Editing a minibinder against TsaE

The target is the tRNA threonylcarbamoyladenosine biosynthesis protein TsaE from Betaproteobacteria.

Target sequence: MPDHSESAAQSLNPGQSLLLANEAATQALGAALAQAAGPGLVIYLEGDLGAGKTTLVRALLRALGHTGPVKSPTYALVEVYKLSSLYLYHFDFYRFESPEEFVDAGLDDYFRQGALCLVEWPDKAAGFVPPPDLVLAFRFRDDDGRDLLLQPHSPGGEQCVNALMSRLSSDAGPC

Starting binder sequence: QNFDFDGIKSFFDFIDMIKRARSLLYLEGDKDAARYIHDELKKIVDNYPGAEKSLAYLEELINAQ

Here is the predicted structure of the unmutated complex.
């Protein structure tokens, strides 16, 4: 298999890693992210099935005041959440067979509206889905926990990571 | 056919031109226009990280005609 080209450029703000020891840690992260993220950001959620991507989305939405069900929109492709001060769009491309389905389904229009966009399985739409401001990559650990790598890809992503890490270190999350 | 490649300022503009080339190919049968768009986009694709596969997709469509 041909390897993807490697960027020679050093990241200006190298990725940071967090230990998510349990579901409560993921919930605290979601609450902190609710305060750190804002309209217009594109956040990729990477990781295998069951890694914690949708759990984080649910925690984030709860912190933003959403009380209804939250599940990944594997068949619907997008779920729209109208919250008090922003729109949040949750995408899941798991079932794509080819990346151009992104434009065939008209999903590009959602990214032009200034919403907070959370994207599961972005590689399935590679070439057509807009690049991220921030990548959150979940990996299973040998224990029940997760390693989360936070990789900013834009100044907005860097600001989001900085705000997120500040809140986590200062107990700024909800009780 | 007047195509404004200097007006491409974002990833979205790049993808819009991919879609336009596809429409010319499929709806008008204009393979030469689609190839022209492809070749011009190739000159700027490095400015739009993540767009490379859309260009490869367009090339596959053109070659399948």
């Amino acid at each position: 298999m041909p390897d993807h080209s490697e960027s020679a450029a050093q990241s200006l703000n190298p990725g940071q890693s967090l230990l998510l020891a349990n579901e409560a840690a993921t919930q605290a992260l979601g609450a902190a992210l609710a305060q750190a993220a804002g309209p217009g950001l594109v956040i990729y959620l990477e990781g295998d099935l069951g890694a914690g991507k949708t759990t984080l989305v649910r925690a984030l939405l709860r912190a933003l005041g959403h009380t209804g069900p939250v599940k990944s929109p594997t068949y619907a492709l997008v779920e729209v959440y109208k919250l008090s001060s922003l729109y949040l769009y949750h995408f899941d491309f798991y079932r794509f067979e080819s990346p151009e389905e992104f434009v065939d389904a008209g999903l590009d229009d959602y990214f032009r509206q200034g919403a907070l966009c959370l994207v599961e399985w972005p590689d399935k739409a590679a070439g057509f889905v807009p690049p991220p401001d921030l990548v959150l990559a979940f990996r299973f650990r040998d224990d029940d926990g997760r390693d989360l790598l936070l990789q900013p890809h834009s100044p907005g992503g860097e600001q989001c990571v900085n705000a997120l890490m500040s809140r986590l270190s200062s107990d700024a999350g909800p009780c | 056919q007047n195509f404004d490649f200097d007006g491409i300022k974002s990833f979205f503009d790049f993808i819009d031109m991919i879609k336009r080339a596809r429409s010319l190919l499929y709806l008008e049968g204009d393979k030469d226009a689609a190839r022209y768009i492809h070749d011009e986009l190739k000159k700027i694709v490095d400015n739009y990280p993540g767009a490379e596969k859309s260009l490869a997709y367009l090339e596959e469509l053109i070659n399948a005609q």

The structures and binding effects described here, however plausible, are computed predictions and have not been measured.

Q: The first trial changes K to R at position 53, in the binder's third helix, where the lysine rests against target A126. How should the variant rank against the starting design, our initial baseline, in predicted binding?

A: Below it, so the edit is dropped. R53 still touches A126, but a backbone hydrogen bond between binder G50 and target G127 disappears. A bulkier charged group probably has little to gain beside a small nonpolar residue.

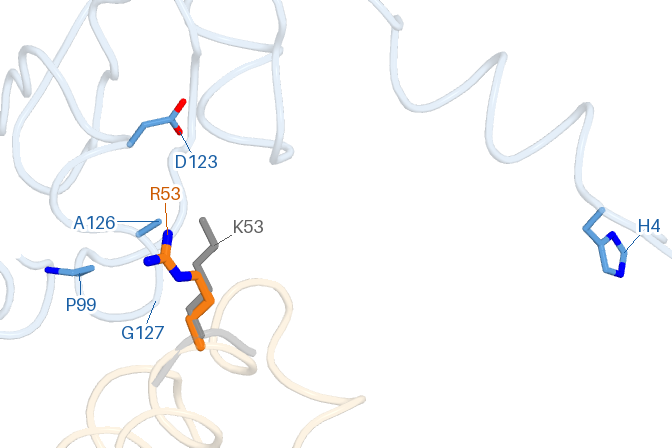
K to R at position 53, with the old side chain in gray, the new one in orange and target residues, including A126 and G127, in blue. In every panel, a dashed line is a polar contact in that particular model; the text counts only contacts that most of the models share.

Q: Now take K to L at position 53, replacing the same lysine beside target A126. Is the prediction a stronger binder, a weaker binder or no change?

A: A stronger binder, and L53 enters the baseline. Leucine lies against both A126 and G127 of the target, and a nonpolar side chain likely suits this stretch of loop. The hydrogen bond from binder G50 is lost here too, so that loss alone cannot explain the arginine result.

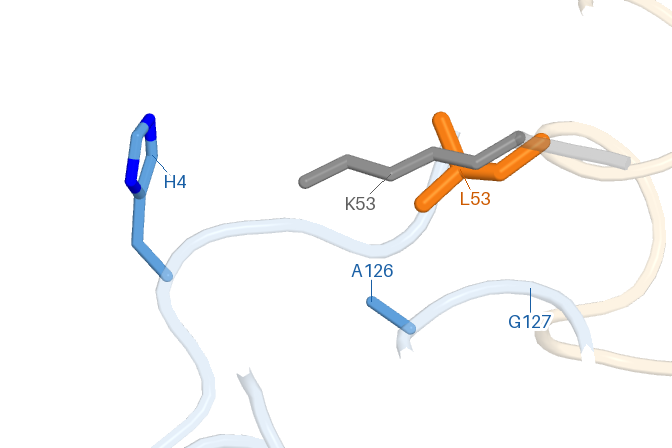
K to L at position 53, shown with target A126 and G127.

Q: F11, in the binder's first helix, sits against the target loop formed by F128, V129, P130 and P131. With F to Y at position 11, is the binder expected to become less sticky?

A: Yes, less sticky, and the baseline stands. Tyrosine keeps those contacts and adds hydrogen bonds to the backbone of target G127, F128 and V129. Binder K19 also gains contact with target D108, and binder R22 a salt bridge to target E100. These gains do not explain the decline, though taking the hydroxyl out of water may cost more than its bonds repay.

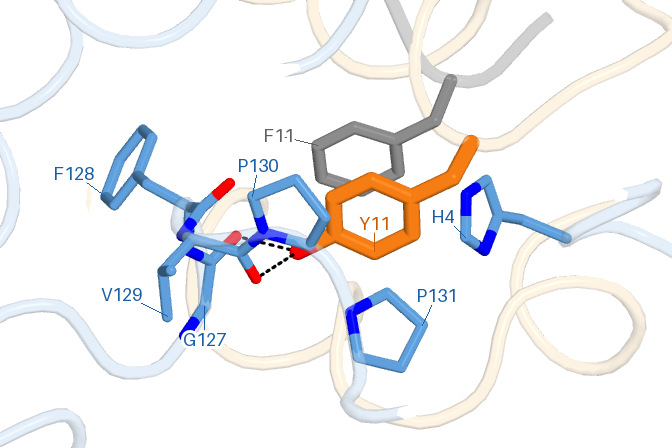
F to Y at position 11, shown with the target loop from G127 to P131.

Q: If F to A at position 11 replaced that ring against target F128 through P131, would the modelled complex be more or less stable?

A: Far less stable, so F11 stays. The variant cannot be placed reliably on the target, leaving no new contacts to describe. A lone methyl group presumably leaves bare the surface that the ring covered.

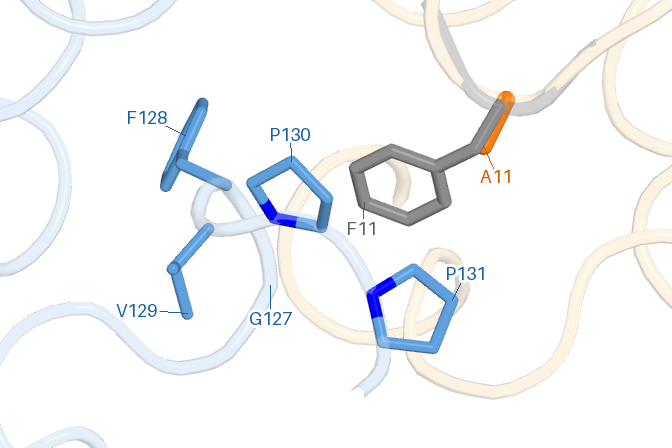
F to A at position 11, with the variant laid onto the earlier design's pose beside target G127 to P131.

Q: Where does F to W at position 11, again replacing the ring on target F128 through P131, rank against the baseline in predicted binding?

A: Far above it, and W11 joins L53 in the baseline. Tryptophan spans target G127 through P131 and hydrogen bonds to the backbone of F128. Its broader ring probably buries more of the loop, including the prolines, which pair well with aromatic faces. Binder K19 and R22 gain the same contacts as they did with tyrosine, so those are unlikely to be the main cause.

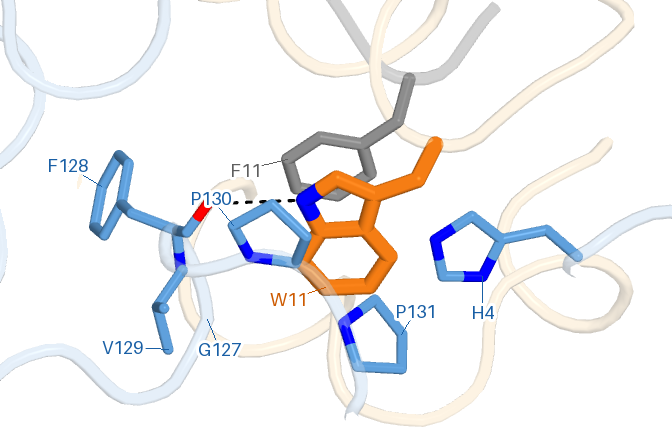
F to W at position 11, shown with target G127, F128, V129, P130 and P131.

Q: D6 lies in a binder loop and has no lasting contact with the target. Which prediction fits D to E at position 6: stronger binding, weaker binding or no change?

A: Essentially no change, and D6 is kept. Glutamate makes no lasting contact either. Lengthening a side chain away from the interface, with its charge preserved, probably alters little that the target encounters.

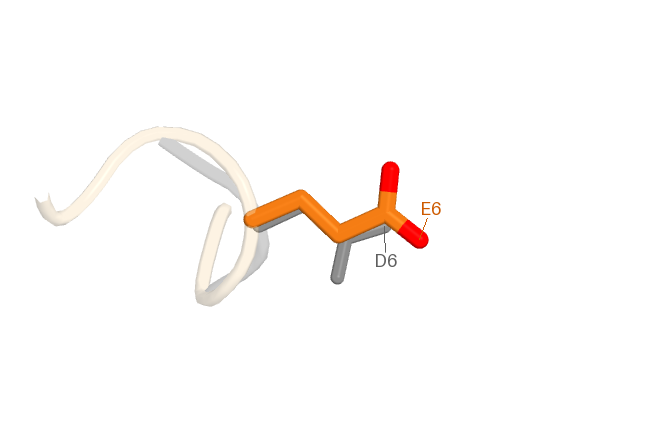
D to E at position 6, with no target residue near enough to be drawn.

Q: Y57, in the binder's third helix, leans on target P99, E100 and F128. Does Y to Q at position 57 make the binder less sticky in the prediction?

A: Yes, much less sticky, and the edit is discarded. Glutamine only grazes E100 and F128, and binder R22 loses its salt bridge to E100. Binder S54 gains contact and a backbone hydrogen bond with target G127, but this apparently cannot replace the broad surface of an aromatic ring.

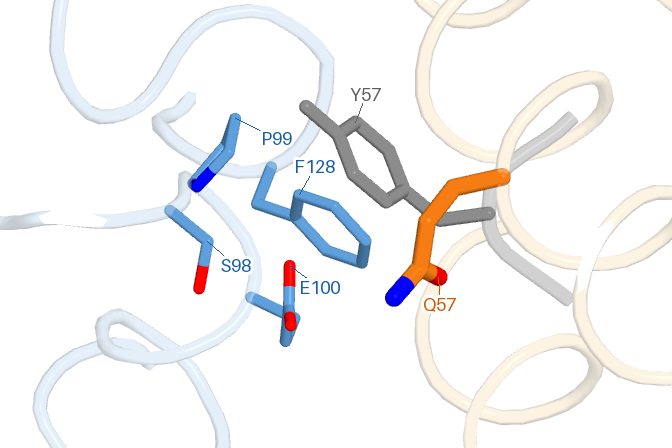
Y to Q at position 57, shown with target P99, E100 and F128.

Q: F12, in the binder's first helix, meets target F111, R112 and P130. With F to Y at position 12, would the computed complex be more or less stable?

A: About equally stable, so the baseline is unchanged. Tyrosine touches the same residues. Its hydroxyl finds no hydrogen bond partner on the target and seems to be simply tolerated.

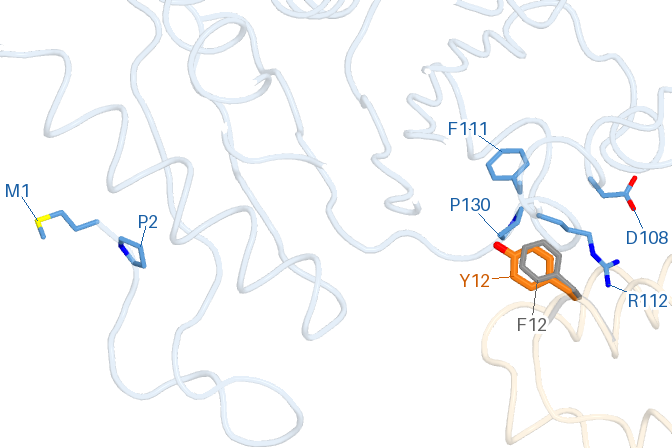
F to Y at position 12, shown with target F111, R112 and P130.

Q: K19, in the binder's first helix, lies against target V103 and D108 and forms a salt bridge with D108, while sitting near the like charge of target R112. How does K to H at position 19 compare with the baseline in predicted binding?

A: It falls far below, and K19 stays. Histidine retains only the V103 contact, and binder Y57 loses touch with target P99. Shorter and mostly uncharged, histidine gives up the salt bridge, which likely matters more than any relief from repulsion by R112.

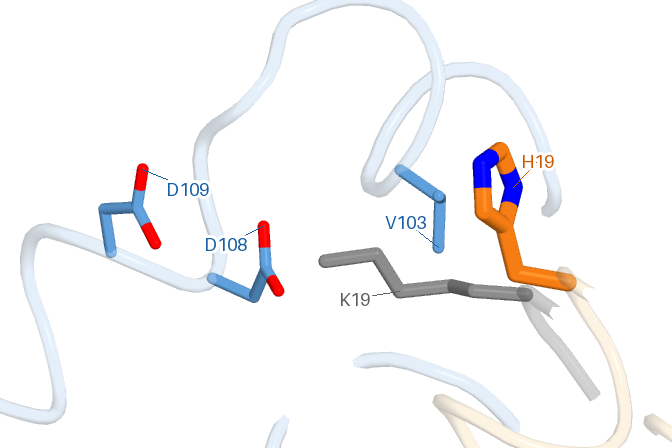
K to H at position 19, shown with target V103 and D108.

Q: I15, in the binder's first helix, presses against target F128. Would you class I to M at position 15 as a predicted gain in binding, a loss or neither?

A: A loss, so I15 remains. Methionine still meets F128, and the contacts alone do not account for the difference. Its flexible chain may fit the ring less snugly than branched isoleucine does.

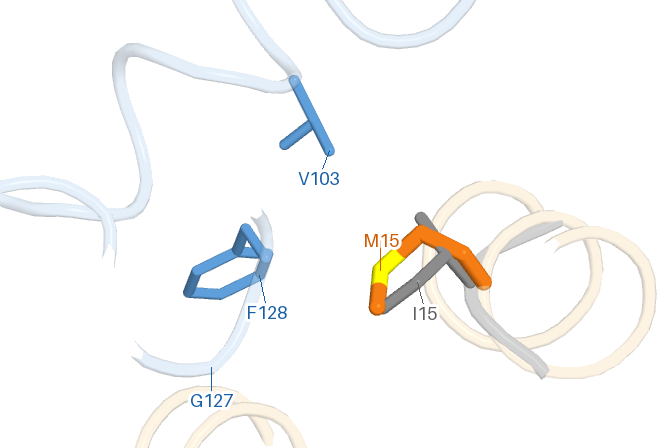
I to M at position 15, shown with target V103, G127 and F128.

Q: With I in place of the ring that meets target F111, R112 and P130, is F to I at position 12 expected to make the binder less sticky?

A: No, about equally sticky, and the edit is not carried forward. Isoleucine keeps those partners and adds target D108, while binder R22 loses its contact and salt bridge with target E100, and binder Y57 its contact with target P99. Position 12 does not appear to require an aromatic ring.

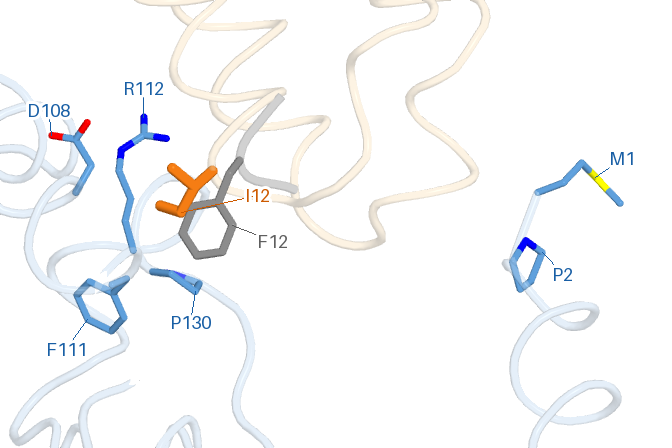
F to I at position 12, shown with target D108, F111, R112 and P130.

Q: G50, in a binder loop, just brushes target G127. If G to M at position 50 went in, would the modelled complex be more or less stable?

A: Less stable, and G50 is retained. Methionine makes only glancing contact with target A126 and G127. Glycine can adopt backbone angles that other residues find costly, so the edit may strain the loop for little return.

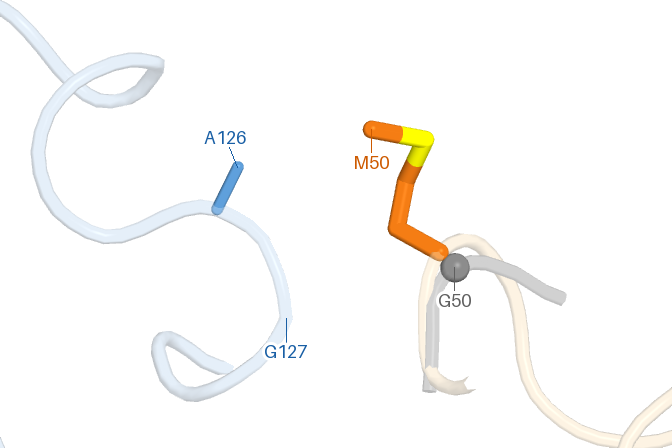
G to M at position 50, shown with target A126 and G127.

Q: I18, in the binder's first helix, has only faint contact with target F128. How should I to T at position 18 rank against the baseline in predicted binding?

A: Far below it, so I18 stays. Threonine has no persistent contact with the target, and binder K19 no longer lies snugly against target D108. These small losses hardly explain so large a drop. Isoleucine may help hold the binder's helices in place, a job that smaller, polar threonine would do poorly.

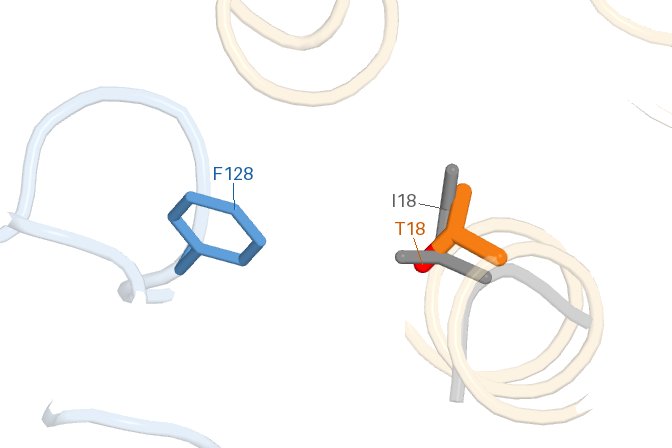
I to T at position 18, shown with target F128.

Q: Consider F to L at position 12, where the phenylalanine touches target F111, R112 and P130. Is the prediction stronger binding, weaker binding or no change?

A: Stronger binding, and L12 joins W11 and L53 in the baseline. Leucine keeps the same partners, and binder S54 gains a hydrogen bond to the backbone of target G127. Binder K19 loses its snug fit against target D108, though not the salt bridge, and binder R22 lets go of target E100. The contacts give no clear reason for the gain, but leucine may fit better than the rings and favors a helix more than isoleucine does.

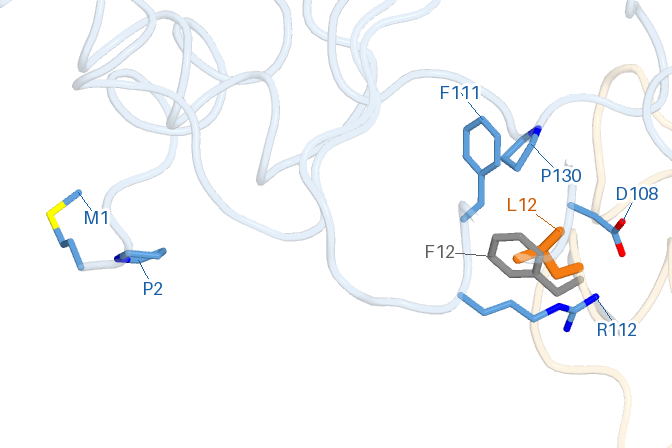
F to L at position 12, shown with target F111, R112 and P130.

Q: R22, in the binder's first helix, forms a salt bridge with target D104. With R to H at position 22, does the modelled binder become less sticky?

A: Yes, less sticky, and R22 is kept. Histidine holds no lasting contact with the target. As at position 19, it probably lacks the reach and dependable positive charge needed to pair with an aspartate.

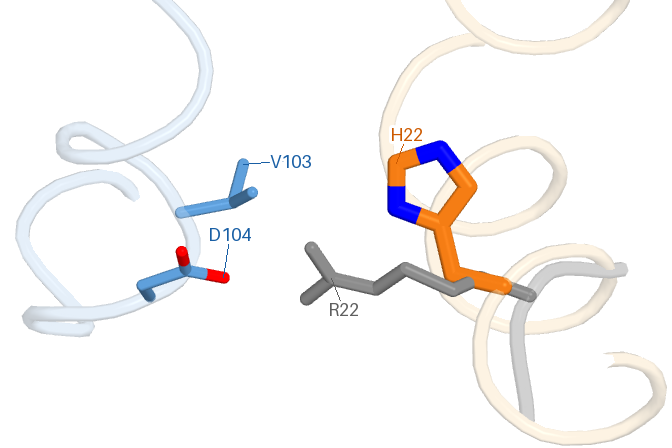
R to H at position 22, shown with target V103 and D104.

Q: In this baseline, binder Y57 rests on target E100 and F128. Would Y to E at position 57 make the predicted complex more or less stable?

A: Less stable, so Y57 stays. Glutamate gives up the ring's contacts and puts a negative charge near E100, although binder K19 and R22 regain close contact with target D108 and E100, respectively. Since neutral glutamine also fares badly here, losing the ring is the likely common cause, with repulsion a possible added cost.

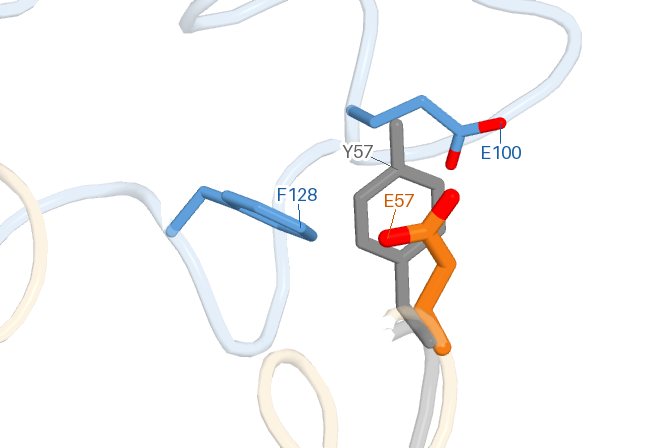
Y to E at position 57, shown with target E100 and F128.

The best design overall carries F to W at position 11, F to L at position 12 and K to L at position 53. It is predicted to bind far better than the starting design, and its interface is modelled with confidence.

Final binder sequence: QNFDFDGIKSWLDFIDMIKRARSLLYLEGDKDAARYIHDELKKIVDNYPGAELSLAYLEELINAQ

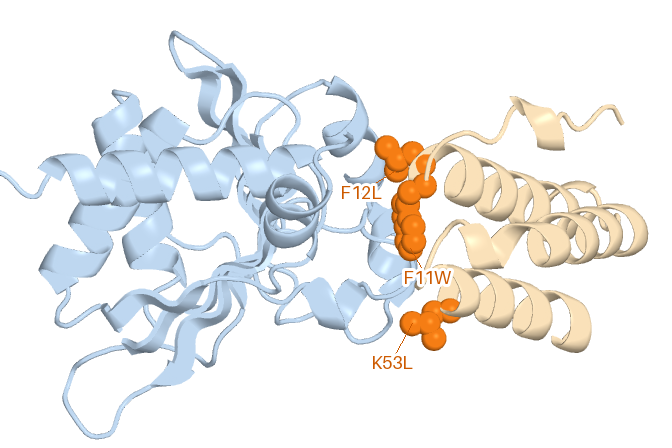
The whole final complex, with the target in pale blue, the binder in pale orange and the side chains that differ from the start as orange spheres.

The predictions favor a binder that covers the target loop from A126 to P131 with well-fitted, largely nonpolar side chains. Binder position 11 does best with tryptophan, which spans the loop and hydrogen bonds to the backbone of target F128 and V129 in the final model. Binder I15 and the ring of Y57 both bear on target F128. Leucine is preferred at position 53, beside target A126 and G127, and at position 12, against target F111, R112 and P130, where phenylalanine, tyrosine and isoleucine are also tolerated. On the acidic target helix, the predictions favor long, positively charged side chains, with binder K19 pairing with D108 and binder R22 with D104.

They weigh against alanine or tyrosine at binder position 11, histidine at 19 or 22, arginine at 53, methionine at 15, and glutamine or glutamate at 57. Binder I18 and G50 are also best kept, little as they touch the target. Extra hydrogen bonds do not by themselves ensure better predicted binding.